The target is a bacterial DNA polymerase LigD domain protein.

Target sequence: MPLIEIARTKTKDEAMAALDTWRERYPAAADRLQPADVLVDGMRGPSSIWYRIRINLQHVPPDQRPRRRN

Starting nanobody, numbered sequentially like the target: EVQLVESGGGLVEAGGSLRLSCVASGLEFKYADMAWFRQVPGQEREFVSHISRSDGKTYYADSVKGRFTISRDNAKNAMYLQMNELKPDDTAVYYCAAVQYSNRPSRRPSYYDFWGQGTQVTVSS

Computed backbone of the complex, before any changes:
Amino acid sequence: MPLIEIARTKTKDEAMAALDTWRERYPAAADRLQPADVLVDGMRGPSSIWYRIRINLQHVPPDQRPRRRN
Amino acid sequence: EVQLVESGGGLVEAGGSLRLSCVASGLEFKYADMAWFRQVPGQEREFVSHISRSDGKTYYADSVKGRFTISRDNAKNAMYLQMNELKPDDTAVYYCAAVQYSNRPSRRPSYYDFWGQGTQVTVSS
């Protein structure tokens, strides 16, 4: 699965804001996503909870995907 | 377990008003996009209205625009549909629908993961 991580945040509200910012930055990719392509994880660390957002790009044509660095 | 429970349906004369409510439990309501659909027996579910989680932006089917108003109250885990100037063609079972972490509104029922059991609205001539 072509998963990318777009945010790590201390609060879920910050995670949702990052998701919204990502959608504005990559509108062509965002238009192709299905709800299940957005993965929001609550992560348990030693002393705190934090949140991770990953996007599954499986429905996004390769030419519309955000660029990656090698 | 996610539950969506609609209420407020009933019988009303044409030109009248009703207010539907949908109370949600078992999901993170403030991170959900919410929608109303309606269905007449023998027909597919029809999109009525959508309200977005992020900015509260609202969307309407052309047939209800100007007459219906969708709203939400995240503190009460509730969504509402104010229906004014009701017409006999508005007669249907109205369904509350939800999807979490949504990207954008959709008019397709398959986009929404959670559904209520529906409330009947009947508009007489």

All structures and outcomes here come from computed predictions, with nothing measured in the laboratory.

## Position 53

Problem: The binder's R53, in CDR2, forms a salt bridge with target D20 but lies near the like-charged target R23. What does R53Y do?

Solution: The swap is predicted to be harmless, but is not kept. Tyrosine packs against target M16 and hydrogen-bonds to D20 and R23, which may offset the lost salt bridge.

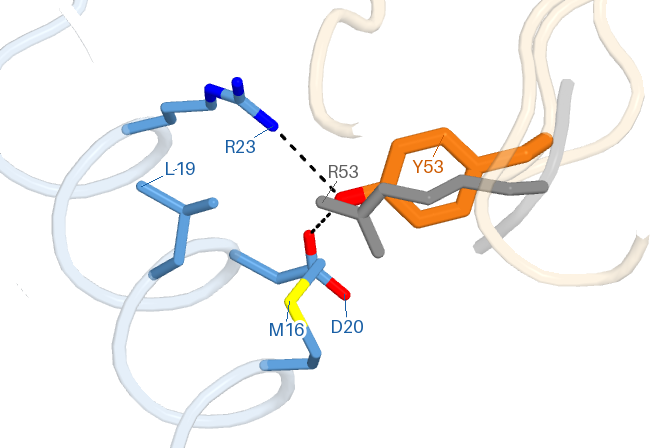
R53Y beside target M16, L19, D20 and R23, with the old side chain gray, the new one orange and target residues blue. Only one of the repeated predictions is pictured each time, with dashes for its possible hydrogen bonds; some don't hold up in repeat predictions, and the text doesn't count them.

## Position 101

Problem: In CDR3, Y101 hydrogen-bonds to target K12, packs against M16 and V40, and bonds through its backbone to R23. How does Y101W fare?

Solution: The calculation disfavors it and finds no reliable pose. Tryptophan lacks the hydroxyl and may be too bulky for this spot between helix and strand.

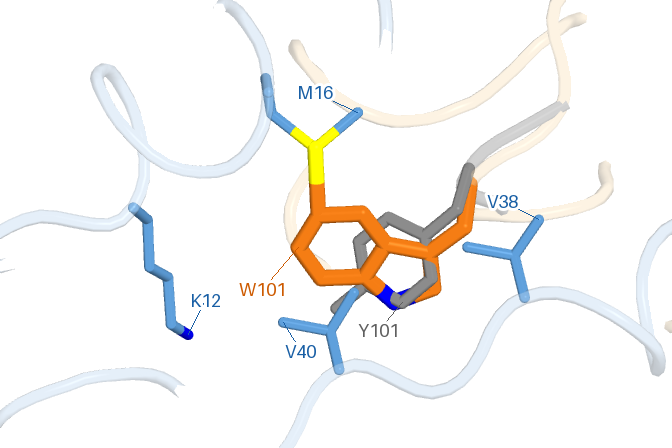
Y101W with target K12, M16, V38 and V40.

## Valine in CDR2

Problem: What if R53V replaces the arginine paired with target D20?

Solution: This is a predicted loss, with the binder's placement uncertain. Unlike arginine or tyrosine, valine is short and cannot hydrogen-bond through its side chain, so it probably leaves D20 without a partner.

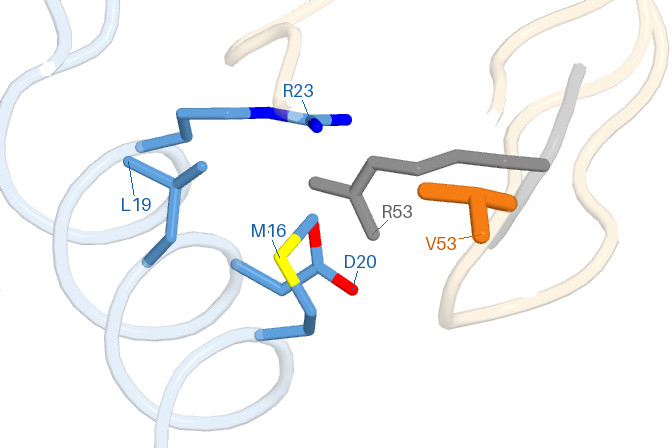
R53V with target M16, L19, D20 and R23.

## Positions 100 and 102

Problem: In CDR3, Q100 has no lasting target contact, while S102 makes a backbone hydrogen bond to target R23. What follows from Q100E/S102A?

Solution: The candidate is predicted to bind more weakly and has no dependable pose. The contacts do not explain this, since alanine retains the backbone groups, and neither swap can be singled out.

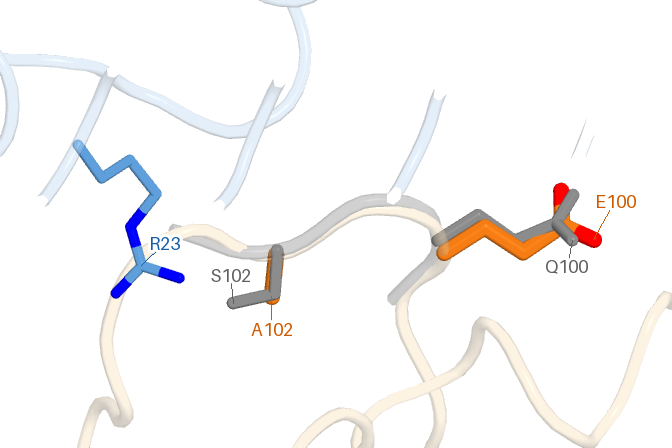
Q100E/S102A near target R23.

## Positions 100 and 103

Problem: The binder's N103 hydrogen-bonds to target R23 and rests against it. What happens with Q100E/N103G, which also changes the noncontacting Q100?

Solution: The prediction is essentially unchanged, and the starting design stays. Neither new residue holds a target contact, and binder R104 now lies near the like-charged R23. The N103 contacts appear dispensable here.

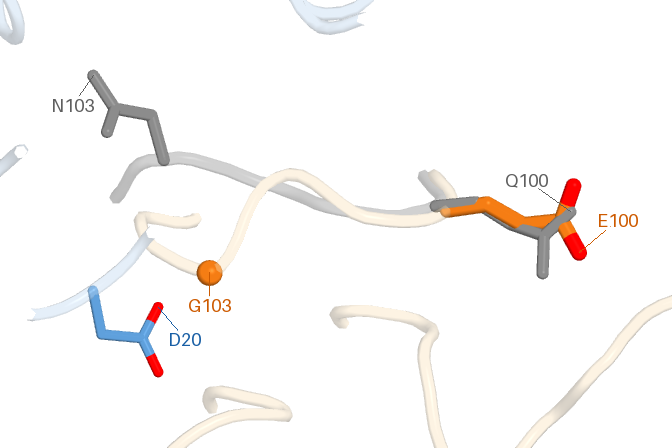
Q100E/N103G with target D20, the old binder laid onto the new pose.

## Position 52

Problem: S52, in CDR2, makes no consistent contact with the target. Does S52T matter?

Solution: It brings a predicted gain and becomes the best design so far. Threonine makes no steady contact either, but binder Y101 now packs against target K12. The added methyl group may help indirectly by settling the loops.

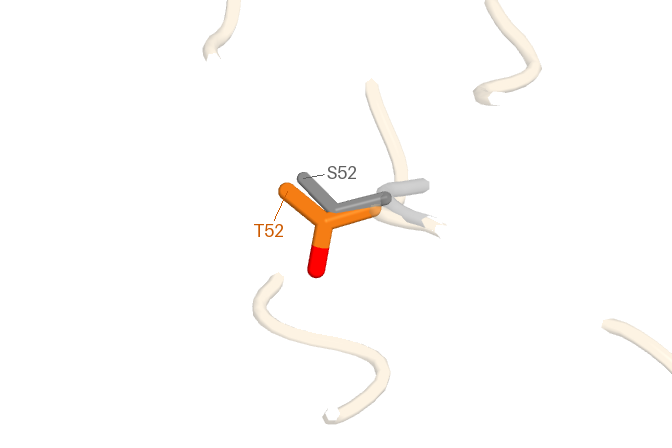
S52T, with no target residue close enough to be drawn.

## Position 28

Problem: In CDR1, E28 packs against target K12 and forms a salt bridge with it. What is the effect of E28D?

Solution: The swap is predicted to be harmful. Aspartate keeps the salt bridge but loses the packing, suggesting that glutamate's extra methylene helps it lie along the lysine.

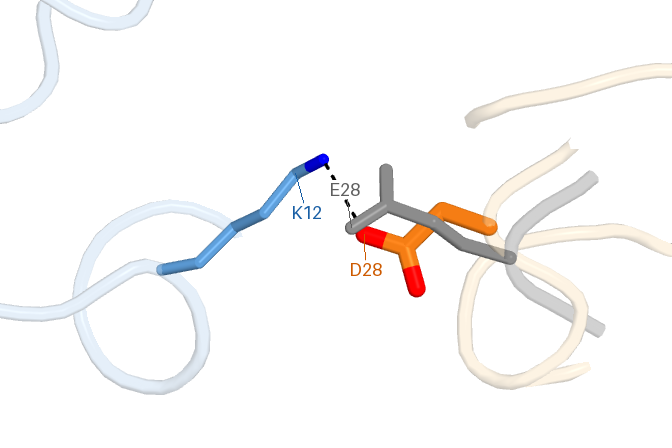
E28D beside target K12.

## Positions 53, 102 and 111

Problem: In the best design so far, R53 touches target M16 and pairs with D20 near R23, S102 grazes R23, and Y111 in CDR3 rests on P35. How does R53Y/S102A/Y111W compare?

Solution: The calculation favors it, and all three swaps carry forward. Y53 keeps the M16 packing and hydrogen-bonds to D20 and R23, A102 bonds to R23 through its backbone, and W111 covers Q34 as well as P35. Binder S54 also gains a hydrogen bond to D20. The broader ring at 111 may contribute, though this candidate alone cannot divide the credit.

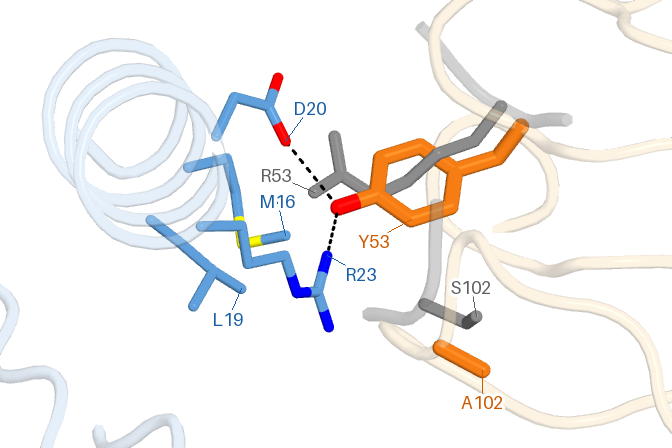
R53Y and S102A with target M16, L19, D20 and R23.

## Positions 54 and 113

Problem: S54 in CDR2 hydrogen-bonds to target D20, while D113 in CDR3 has no stable contact. What comes of S54H/D113Q?

Solution: This candidate is predicted to bind more tightly and becomes the best design so far. H54 keeps the hydrogen bond and adds packing against D20, Q113 brushes target P35, and A102 loses its backbone bond to R23. Either the added packing or the removed negative charge could be responsible.

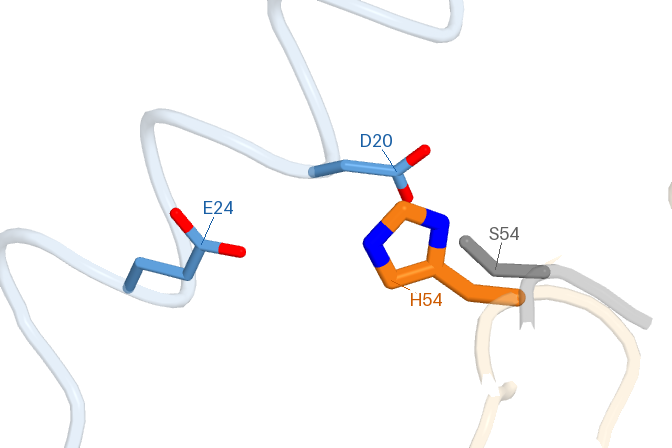
S54H with target D20 and E24.

## Positions 103, 104 and 111

Problem: In CDR3, N103 only skims target R23, R104 packs against D31 and hydrogen-bonds to the backbone of D31 and L33, and W111 lies on Q34 and P35. What does N103E/R104V/W111Q do?

Solution: A large predicted loss follows, with no trustworthy pose. Valine cannot supply arginine's hydrogen bonds and glutamine lacks tryptophan's broad face, so several losses may add up.

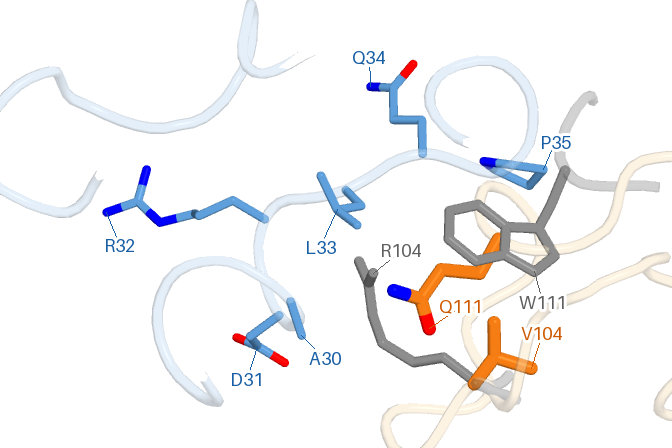
R104V and W111Q with target A30, D31, R32, L33, Q34 and P35.

## Positions 31, 53 and 111

Problem: Y31, in CDR1, hydrogen-bonds to target D13 and packs against M16. Y53 contacts M16, D20 and R23, and W111 covers Q34 and P35. How does Y31R/Y53F/W111G fare?

Solution: It is strongly disfavored by the calculation, which cannot place it reliably. Losing the rings at 31 and 111 and the hydroxyl at 53 could each cost contacts, but their shares are unknown.

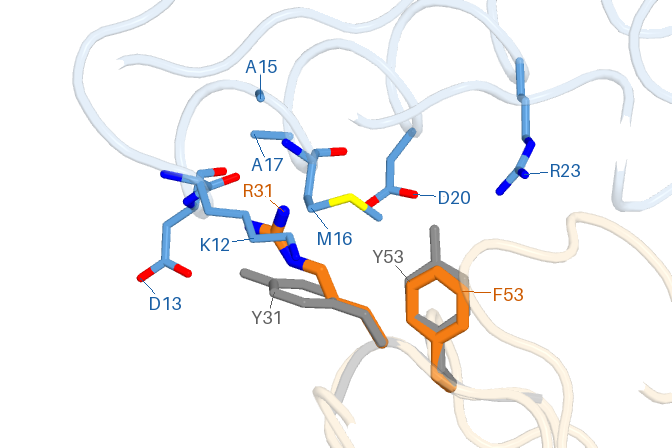
Y31R and Y53F with target K12, D13, M16, D20, R23 and neighbors, the variant laid onto the earlier design's pose.

## Positions 31, 101 and 103

Problem: Binder Y31 and Y101 both pack against target M16 and hydrogen-bond to D13 and K12, respectively, while N103 grazes R23. What about Y31V/Y101I/N103Y?

Solution: The candidate is predicted to bind far more weakly, and its pose is unresolved. Valine and isoleucine are hydrophobic but probably lack the reach and polar tips this helix calls for. An effect of Y103 cannot be excluded.

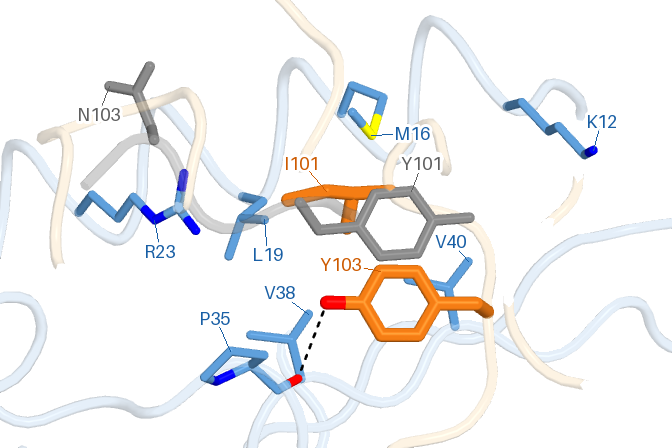
Y101I and N103Y with target K12, M16, L19, R23, P35, V38 and V40.

## Position 104

Problem: Binder R104 lies against target D31 and bonds to the backbone there and at L33. What does R104P change?

Solution: This single swap is predicted to be very harmful, leaving no convincing pose. Proline cannot donate hydrogen bonds to the target's carbonyls and may also distort CDR3.

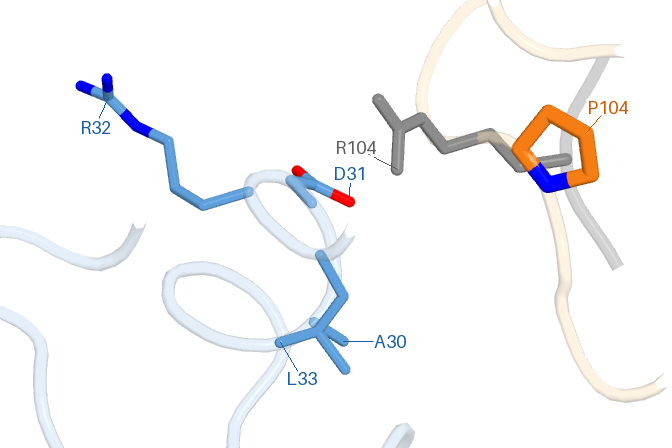
R104P with target A30, D31, R32 and L33.

## Position 111

Problem: Binder W111 spans target Q34 and P35. What happens when W111Y restores the original residue?

Solution: The result is a large predicted loss. Tyrosine keeps P35 but loses Q34, while binder N103 now packs against R23. This isolates the value of tryptophan in this design, probably because its larger ring covers more surface.

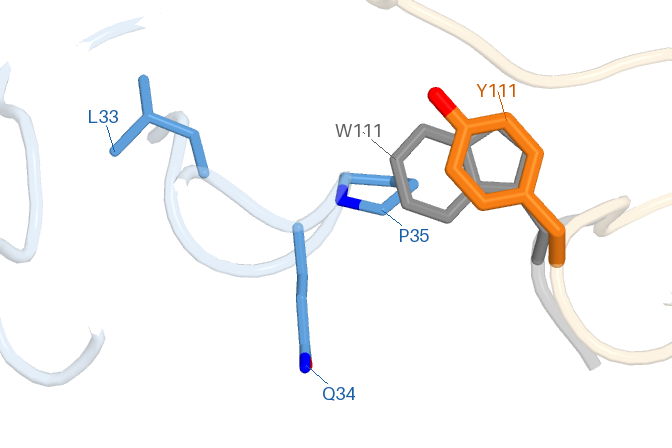
W111Y with target L33, Q34 and P35.

## Positions 31, 53 and 101

Problem: Binder Y31, Y53 and Y101 all pack against target M16 and hydrogen-bond to nearby helix residues. What is the outcome of Y31I/Y53S/Y101N?

Solution: The calculation heavily disfavors it and settles on no reliable pose. These smaller side chains likely leave M16 exposed and fall short of the polar partners, though no single swap is isolated.

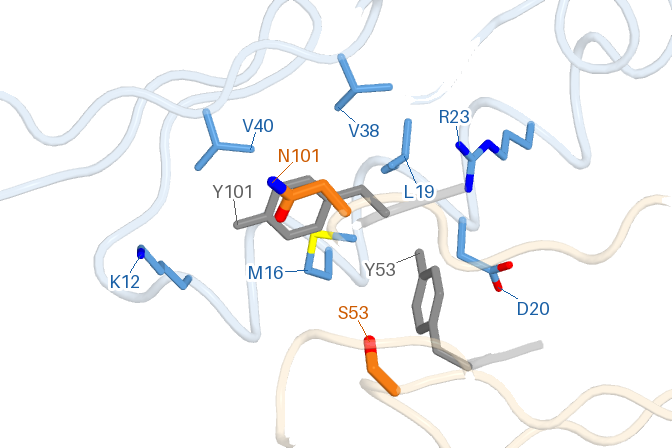
Y53S and Y101N with target K12, M16, L19, D20, R23, V38 and V40.

## Positions 28, 54 and 104

Problem: Binder E28 pairs with target K12, H54 packs against and bonds to D20, and R104 holds the backbone of D31 and L33. How does E28Q/H54Y/R104F compare?

Solution: Much weaker binding is predicted, with the pose in doubt. Glutamine gives up the salt bridge, phenylalanine cannot make arginine's hydrogen bonds, and tyrosine may fit D20 less well. Any of these could contribute.

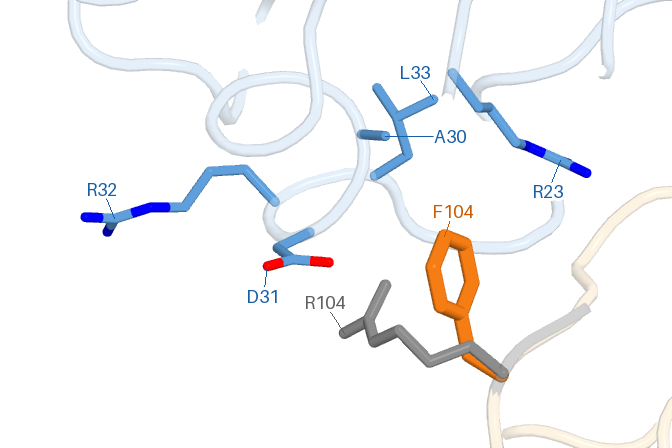
R104F with target R23, A30, D31, R32 and L33, the variant laid onto the earlier design's pose.

## What the target wants

The best design overall carries S52T/R53Y/S54H/S102A/Y111W/D113Q. It is predicted to bind far more tightly than the start, with moderate confidence in the modelled interface.

Final sequence: EVQLVESGGGLVEAGGSLRLSCVASGLEFKYADMAWFRQVPGQEREFVSHITYHDGKTYYADSVKGRFTISRDNAKNAMYLQMNELKPDDTAVYYCAAVQYANRPSRRPSWYQFWGQGTQVTVSS

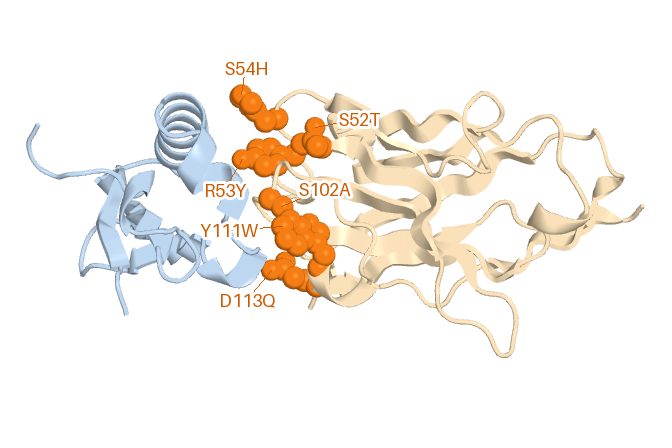
The final complex, with the target pale blue, the binder pale orange and the side chains that differ from the start as orange spheres.

Along the target helix from K12 to R23, the predictions favor side chains that combine packing with polar bonds. Binder Y31, Y53 and Y101 surround M16 while bonding to D13, D20, K12 and R23, although arginine did about as well at 53 in the starting design. Glutamate at 28 suits K12, and binder K30 pairs with D13. Histidine at 54 fits against D20, but was favored only together with Q113. Threonine at 52 seems to help indirectly.

At the target's D31 to P35 stretch, the predictions favor arginine at 104 for backbone hydrogen bonds and tryptophan at 111 to cover Q34 and P35, with binder V99 also resting on P35.

The single swaps they argue against are aspartate at 28, valine at 53, tryptophan at 101, proline at 104 and a return to tyrosine at 111. They also disfavor combinations that strip away several aromatic rings or hydrogen-bonding side chains at once.